How can a nanobody grip a surface that mixes charged, polar and oily groups across loops, strands and helices? Hydrophobic side chains gain by leaving water, while polar ones need partners to replace the water they lose. That is the challenge on this succinyltransferase-like protein from Pseudomonadota. All structures and binding effects here are inferred by computation, not observed.

Target sequence: MRFISAFKNKIAITCKNMRGRNNVRSTHVSTKAIGASIGIETLYETHVDSESRIGSYTYIGEHTNITKSNIGRFCSIANNVSIGQGEHVLDHISTSSIFYKTPWKTLTQHDCNIESDVWIGVDAVILRGVNVGFGAVIAANAVVTKDVPPFAIVGGVPARLIRYRFSADDQNLILASRWWEHEHHEAKSIIQQLEVNISRSKQ

Starting nanobody: EVQLVESGGGVVQPGGSLRLSCVASRIKLGKTTVAWYRQTPGNQRDWLATIFIFGKIVYADSVKGRFTVSRDNAKNTVYLQMNSLRPEDTALYYCRDGIFTYWGQGTLVTVSS

The predicted pose of the binder on its target:
Amino acid sequence: MRFISAFKNKIAITCKNMRGRNNVRSTHVSTKAIGASIGIETLYETHVDSESRIGSYTYIGEHTNITKSNIGRFCSIANNVSIGQGEHVLDHISTSSIFYKTPWKTLTQHDCNIESDVWIGVDAVILRGVNVGFGAVIAANAVVTKDVPPFAIVGGVPARLIRYRFSADDQNLILASRWWEHEHHEAKSIIQQLEVNISRSKQ
Amino acid sequence: EVQLVESGGGVVQPGGSLRLSCVASRIKLGKTTVAWYRQTPGNQRDWLATIFIFGKIVYADSVKGRFTVSRDNAKNTVYLQMNSLRPEDTALYYCRDGIFTYWGQGTLVTVSS
């Protein structure tokens, strides 16, 4: 069943790549997760299930596993990342999912949400139920067990705050611009203006 | 498929108020960014306000002070409270989540005497 699904999905992905100017190279990415998004790139052997969503202009490296998770626009997700993998129940006598009445529903009970412009480094793990705020950075090999605020850089096991990318005032300017809600060319122009404005304020 | 549904539009006199609702059945609106837009015939959609996952709200200058966004997670609903309405606020109003750019049917607001 998985091999037949992957073969049929390869044809459907070719159509999505043509229509949306996507470059999805993995046959394990669901076209439902792509939806109407454009400019998506994925490398080989990356898995994204049909209950996930991928925003436009997001890049996903190879061997990344995304399960029932919402991924924003303009994200950069590196190789070997795990997002929203199943979470077992700890207060049952057994932790084995073989005893669950509805394993999929139980293992994926809470959403995992990655907002736009998030960079996730290689080998990172984002636990189920975590929300990663706009413009955050997840360091390589980090294990993210709690929500990550916008623009935060976090790292380690468990991940902890290293610093913020921008001051609170600059964060407000960037968010008010809504640059990530535009198509690539308009977004580039807005970013260029923001860089000028933010550079001036720091002089 | 994720869909957001707008409601609460109608006809109101200048200076009046309306509260629009945005609901979804398959996503939790408290766990995603939600934005409000409006559109008049023949024009691009204008952004009005955004509420982010962590509760920060940003408004367009054209509506700041008159429009207020709020969120009720128990009802899975985001509201747009519109006060001091003007004829130029007449438009089709939309909500959208910040992850995908799906557009619903919208809800019509008409401000006329």

Residues are numbered sequentially along each chain, without an antibody numbering scheme. Substitutions are always in the binder, and each candidate is built on and compared with the baseline, the best design so far.

Problem. With T33S, A35T and F52K, is the candidate predicted to bind more strongly or more weakly than the starting design?

Solution. Much more weakly. In the baseline, CDR1 Thr33 hydrogen-bonds to target Glu115, CDR2 Phe52 rests against target Leu175 and Trp180, and binder Ala35 has no lasting contact. The candidate cannot be placed reliably, so the responsible substitution is unknown.

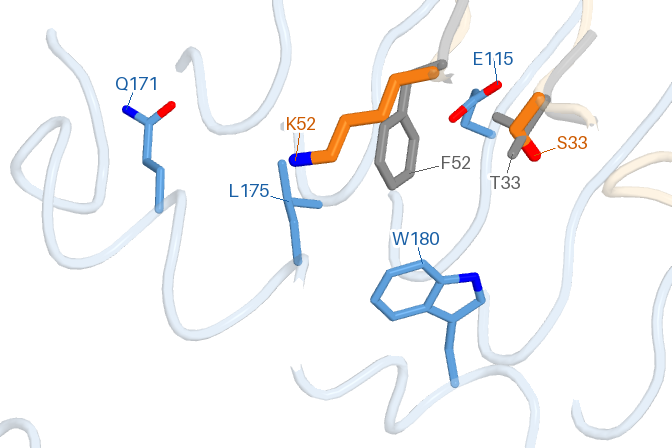
F52K and T33S laid onto the earlier pose near target Glu115, Leu175 and Trp180, with old side chains gray, new ones orange and target residues blue. Here and below, any dashes link polar atoms that lie close in one sampled model; the text follows the consensus of the predictions, so the two can differ.

Problem. Is modelled binding tighter or looser after K31L, I53N and I99S?

Solution. Far looser. Binder Lys31 only grazes the target, but CDR2 Ile53 lies against target Glu115 and Asn131, and CDR3 Ile99 against target Arg53 and Asn70. Making both isoleucines polar plausibly sacrifices buried surface, though no dependable pose emerges to confirm it.

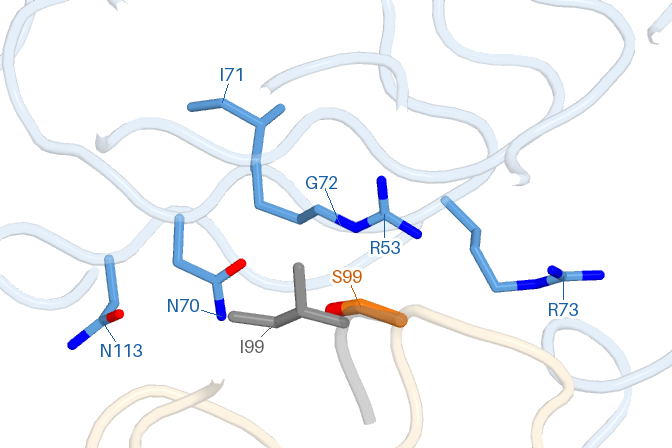
I99S near target Arg53, Asn70 and Asn113.

Problem. Do F52P, F54L, D97N and F100N make the binder stick better in the prediction?

Solution. No, they make binding worse. Besides Phe52, the binder gives up Phe54, which covers target Gly133 and Asp147 through Pro150, and both Asp97 and Phe100, which meet target Arg53 through a salt bridge and packing respectively. With the pose uncertain, these changes cannot be separated.

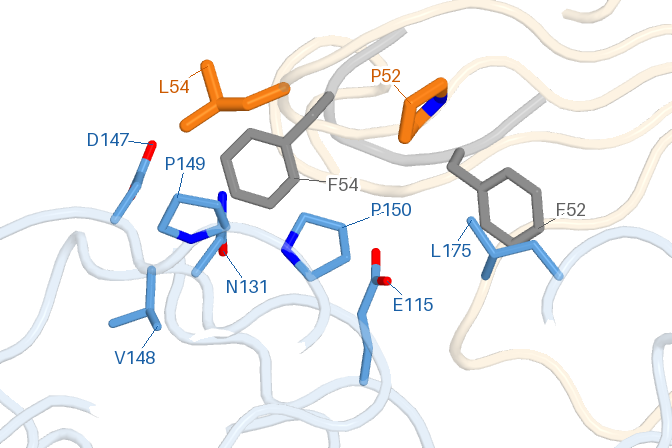
F54L and F52P near target Asp147, Pro149, Pro150 and Leu175.

Problem. Is the I99F candidate expected to be stronger or weaker than the baseline?

Solution. Neither, about on par. Where Ile99 touches target Arg53 and Asn70, the broader ring spans target Asn70 to Gly72 and Asn113 to Glu115. The pose shifts: binder Arg26 pairs with target Asp111 but approaches the like-charged Lys68, and binder Arg96 loses its salt bridge to target Glu181. Gains and losses may cancel, and the baseline stays.

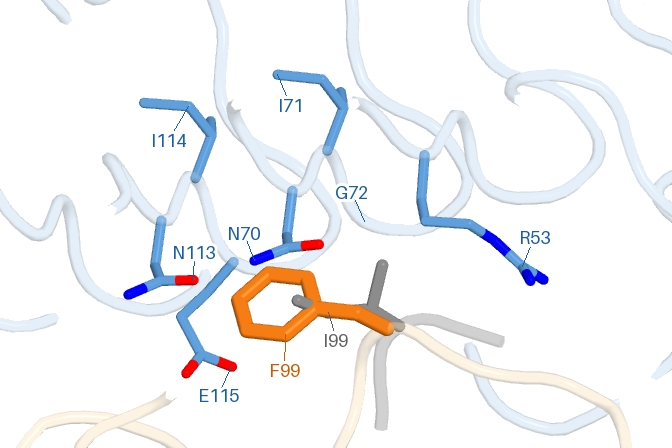
I99F beside target Asn70 to Gly72 and Asn113 to Glu115.

Problem. Should T32Y, F52R, F54Y and F100I tighten or loosen computed binding?

Solution. They loosen it greatly. Binder Thr32, which brushes target Glu115, grows much larger, while the phenylalanines facing target Leu175, Pro149 and Arg53 gain a charge, gain a hydroxyl and lose a ring, respectively. The model finds no convincing placement, leaving the cause open.

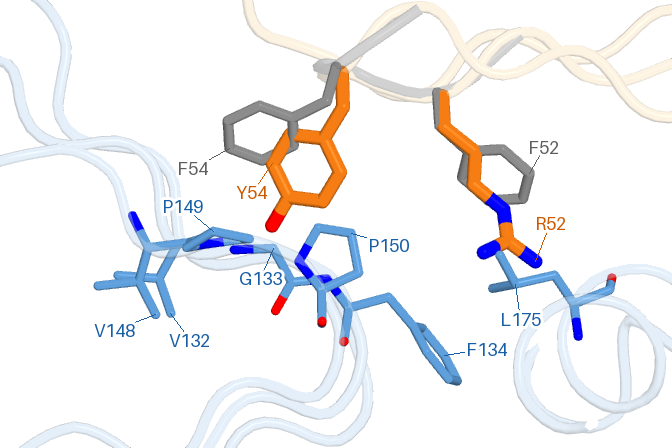
F54Y and F52R laid onto the earlier pose near target Gly133, Pro149, Pro150 and Leu175.

Problem. Would K31F, T32I, A35E and F54M improve the predicted grip?

Solution. No, it becomes much worse. Binder positions 31, 32 and 35 have little contact to lose, whereas flexible methionine replaces the flat ring against target Pro149 and Pro150. That could matter, as could the new charge at 35, but there is no trustworthy pose to decide.

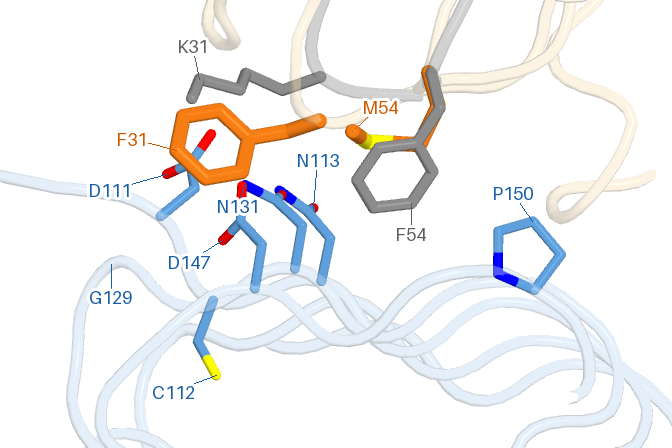
F54M and K31F laid onto the earlier pose near target Asn113, Asn131, Asp147 and Pro150.

Problem. Do T33S, F52N and I99F give a stronger or weaker binder in the model?

Solution. Weaker. I99F alone is about neutral, so suspicion falls on trimming the binder threonine that bonds to target Glu115, on replacing the ring against target Leu175, or on the combination. The placement is too doubtful to say more.

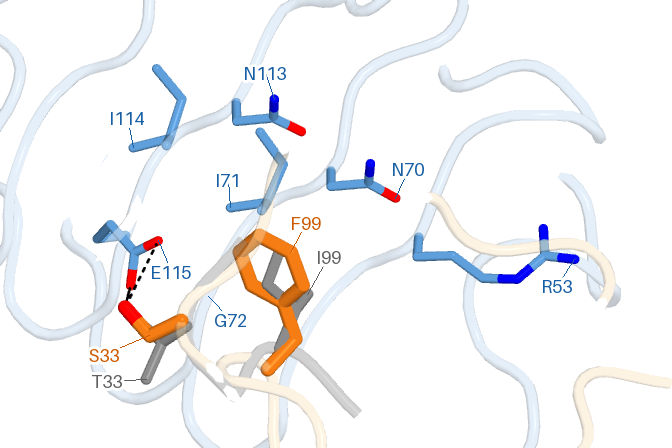
I99F and T33S near target Asn70, Asn113 and Glu115.

Problem. Is binding predicted to be tighter or looser with K31R, I99F and T101R?

Solution. Much tighter, and all three enter the baseline. Binder Lys31 merely skims target Asn113 and Asn131, but Arg31 forms a salt bridge with target Asp147 and hydrogen bonds with Asn131 and the Gly129 backbone. Arginine's guanidinium group suits such a cluster of acceptors. Binder Phe99 again spreads over the Asn70 and Asn113 strands, while Arg101 lightly touches target Arg53, where threonine has no stable contact. The pose shifts, again costing the salt bridge to target Glu181. Since I99F alone changes little, one or both arginines probably contribute, perhaps together with the ring.

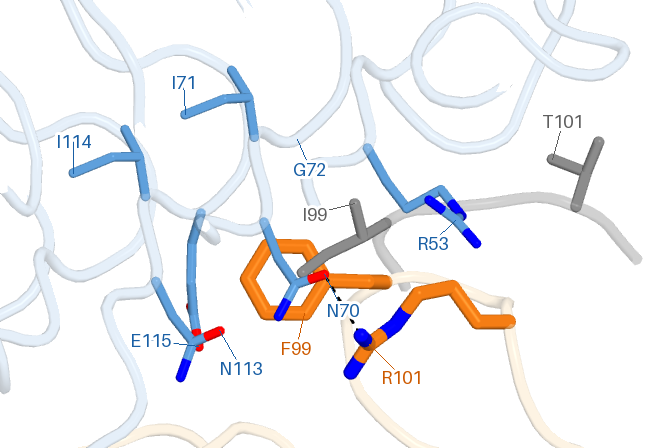
I99F and T101R near target Arg53, Asn70, Asn113 and Glu115.

Problem. Does F52D help the binder hold on, according to the prediction?

Solution. Yes, it improves binding and joins the baseline. The ring's packing against target Leu175 and Trp180 disappears, and Asp52 hardly reaches target Pro150. Elsewhere, binder Thr50 gains a hydrogen bond to target Arg178, the binder's Arg31 backbone bonds to target Asn113, and framework Tyr37 settles against target Glu181, although binder Ile53 and Lys56 lose some packing. The benefit seems indirect, perhaps from better seating of the whole face.

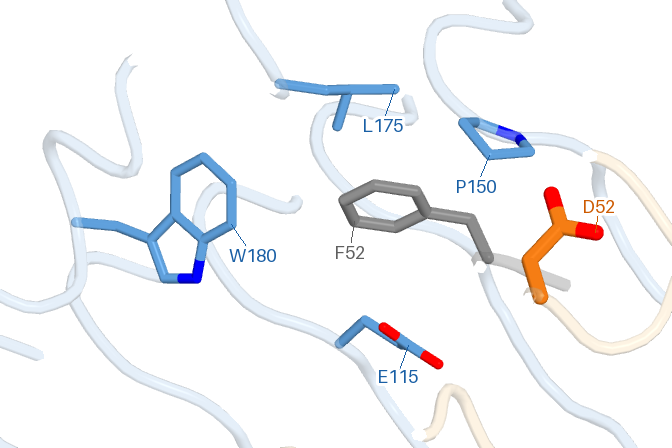
F52D near target Glu115, Pro150, Leu175 and Trp180.

Problem. Is a candidate with R31S, T32I, T33V and F54V computed to be stronger or weaker?

Solution. Far weaker. Binder Ser31 is too short to keep arginine's network around target Asp147, and Val33 lacks the hydroxyl for bonding to target Glu115. Binder Val54 retains only Pro149 of the target loop, Ile32 loses threonine's faint contacts, and the pose moves. Several anchors vanish together, so their individual costs are unknown.

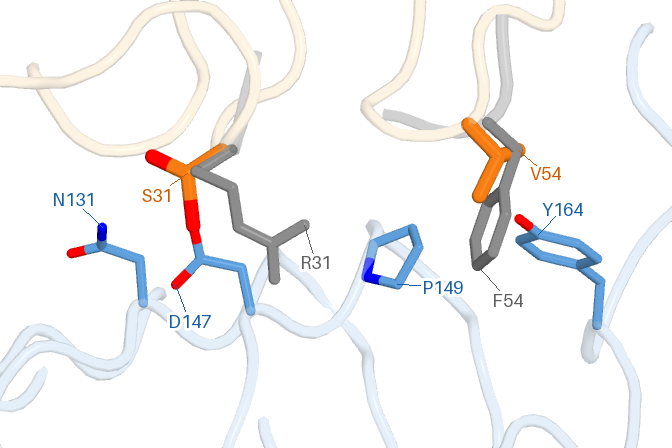
R31S and F54V near target Asn131, Asp147 and Pro149, with the old binder laid onto the new pose.

Problem. Tighter or looser predicted binding after R101F?

Solution. Looser. In the current baseline, CDR3 Arg101 hydrogen-bonds to the backbone of target Ala33 and Ile54 and lies along target Arg53. Phenylalanine cannot donate those bonds and scarcely meets Arg53, while binder Phe99 slips off target Ile71 and Gly72. This position appears to need polar reach as well as size.

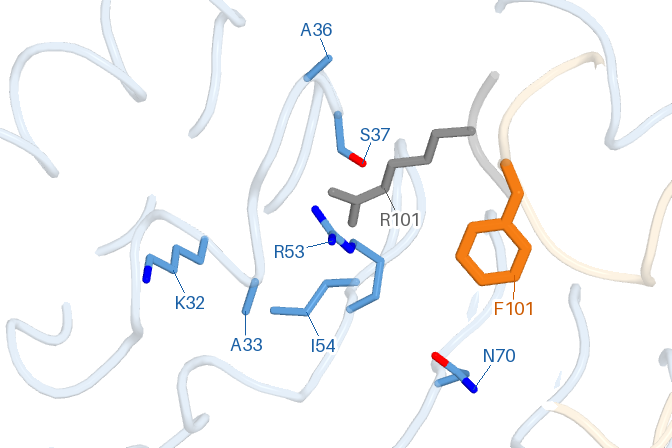
R101F near target Ala33, Arg53 and Ile54.

Problem. Is F99A expected to improve adhesion to the target?

Solution. No, it makes binding much worse. Binder Phe99 covers target Asn70 to Gly72 and Asn113 to Glu115, and its backbone bonds to target Arg53. Alanine keeps only Asn70, and modest new packing by binder Phe100 and Arg101 does not compensate. A broad side chain evidently matters in this pose, even though isoleucine does about as well in the starting design.

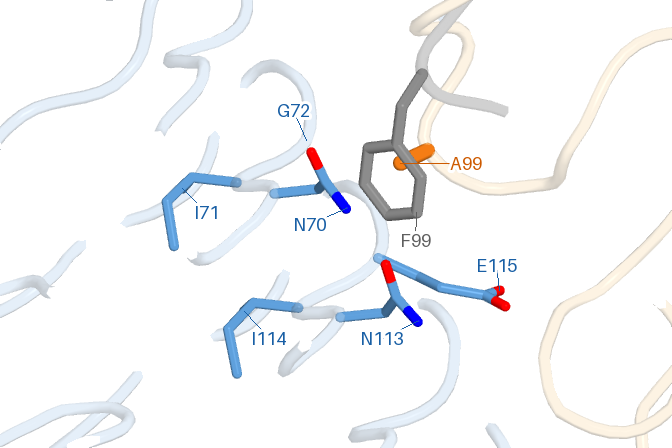
F99A beside target Asn70 to Gly72 and Asn113 to Glu115.

Problem. Do T32I, K56R, G98S and F100G yield a stronger or weaker binder by computation?

Solution. Stronger, and all four carry into the baseline. CDR3 Ser98 supplies a hydroxyl that bonds to target Glu115, where glycine has no persistent contact. CDR2 Arg56 keeps lysine's hydrogen bonds to target Gln171 and Asn172 and adds packing on Gln171. Binder positions 32 and 100 remain marginal, near target Asn113 and Arg53 respectively. The new contacts are plausible explanations, but neither is tested alone.

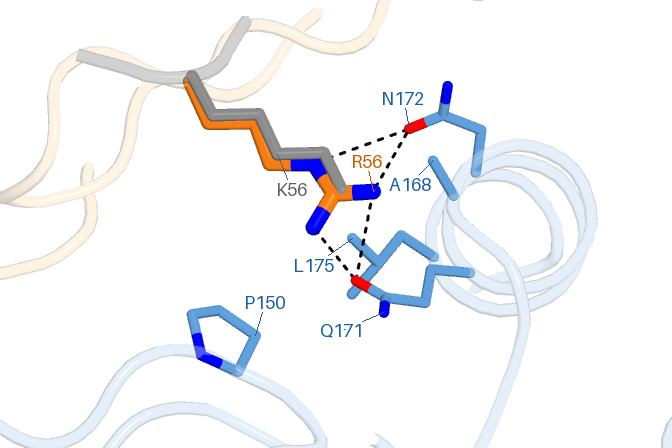
K56R near target Gln171, Asn172 and Leu175.

Problem. Does F54E leave modelled binding tighter or looser?

Solution. Looser. Binder Phe54 lies across target Asp147, Val148, Pro149 and Pro150, whereas glutamate retains only Pro149. Proline rings pack well against aromatic faces, and a carboxylate is probably ill suited to this largely nonpolar patch with an aspartate at its edge.

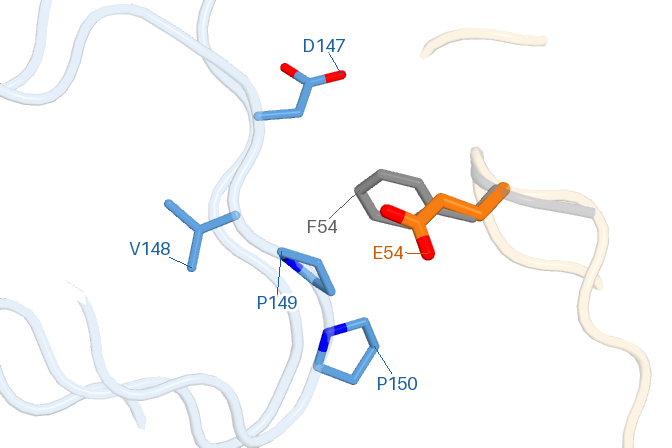
F54E beside target Asp147 to Pro150.

Problem. With T33V, R56L and S98T, does the prediction show a better hold?

Solution. No, a much worse one. Binder Val33 cannot offer a hydroxyl to target Glu115, and Leu56 has no side-chain donor for target Gln171 or Asn172. Binder Thr98 keeps a hydroxyl but adds a methyl. Lost hydrogen bonding is a reasonable guess, though the candidate settles into no reliable pose.

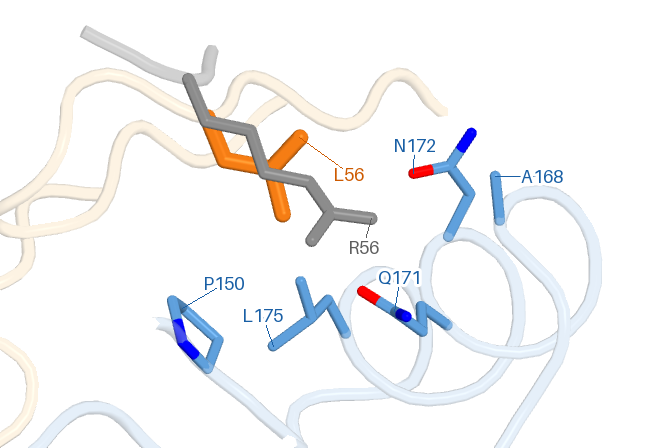
R56L near target Gln171, Asn172 and Leu175.

Problem. Is the K28R candidate a stronger or weaker binder in the model?

Solution. Neither, it roughly matches the baseline and is not kept. At this CDR1 position, neither lysine nor arginine maintains contact with the target, so exchanging one positive group for another presumably has little to act on.

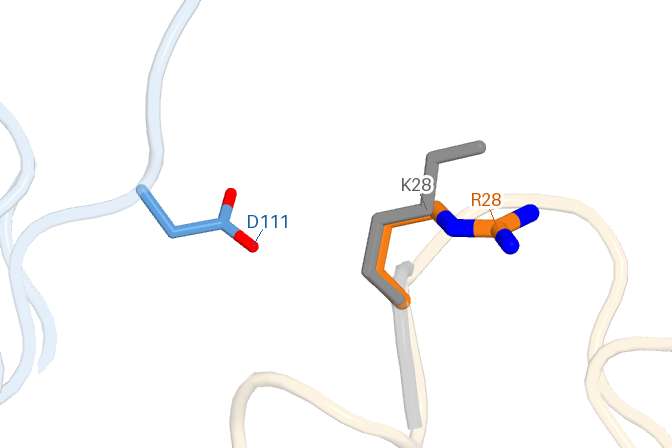
K28R with target Asp111.

Problem. Should we expect tighter or looser binding from I32Y, I53R, S98D and G100Y?

Solution. Far looser. Binder Tyr32 gains a hydrogen bond to target Asp111, while Tyr100 finds no partner. The binder's new Arg53 forms a salt bridge with target Asp147, but binder Arg31 loses its own, suggesting competition. Binder Asp98 replaces a hydrogen bond to target Glu115 with a likely repulsion, and bonds from binder Arg56 to target Asn172 and binder Phe99 to target Arg53 also disappear. No single substitution can be blamed.

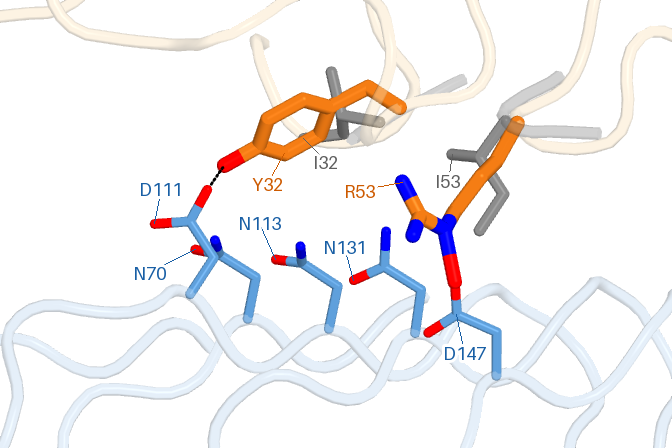
I53R and I32Y near target Asp111, Asn113, Asn131 and Asp147.

The best design carries K31R, T32I, F52D, K56R, G98S, I99F, F100G and T101R. It has a confidently modelled interface and is predicted to bind far better than the start.

Final nanobody: EVQLVESGGGVVQPGGSLRLSCVASRIKLGRITVAWYRQTPGNQRDWLATIDIFGRIVYADSVKGRFTVSRDNAKNTVYLQMNSLRPEDTALYYCRDSFGRYWGQGTLVTVSS

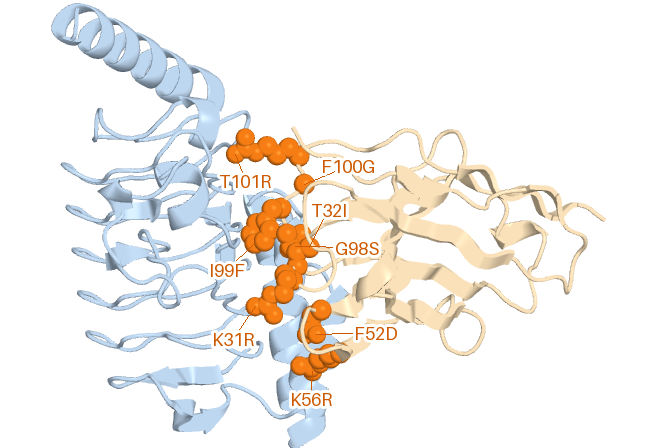
The whole final complex, with the target pale blue, the binder pale orange and side chains that differ from the start as orange spheres.

For this target, the predictions favor two aromatic anchors: binder Phe99 across the Asn70 and Asn113 strands, and binder Phe54 on the loop from Asp147 to Pro150. They also favor a long hydrogen-bond donor at 101, where arginine reaches target backbone (Lys32 in the final model). Single substitutions support each of these, and they also favor aspartate over phenylalanine at 52, despite its minimal contact.

With evidence only from combined changes, the predictions favor binder Arg31 paired with target Asp147, small hydroxyl side chains at 33 and 98 for target Glu115, and Arg56 against target Gln171 and Asn172. Binder Ile53 packs on target Asn131 and Asp147, while binder Tyr37, Trp47, Thr50 and Val58 complete the modelled interface around target Leu175 to Glu181.

The predictions disfavor shrinking position 99, placing an acid at 54 or putting a nonpolar ring at 101. More tentatively, they argue against stripping the hydroxyl from 33, putting a negative charge beside target Glu115 or crowding target Asp147 with a second arginine.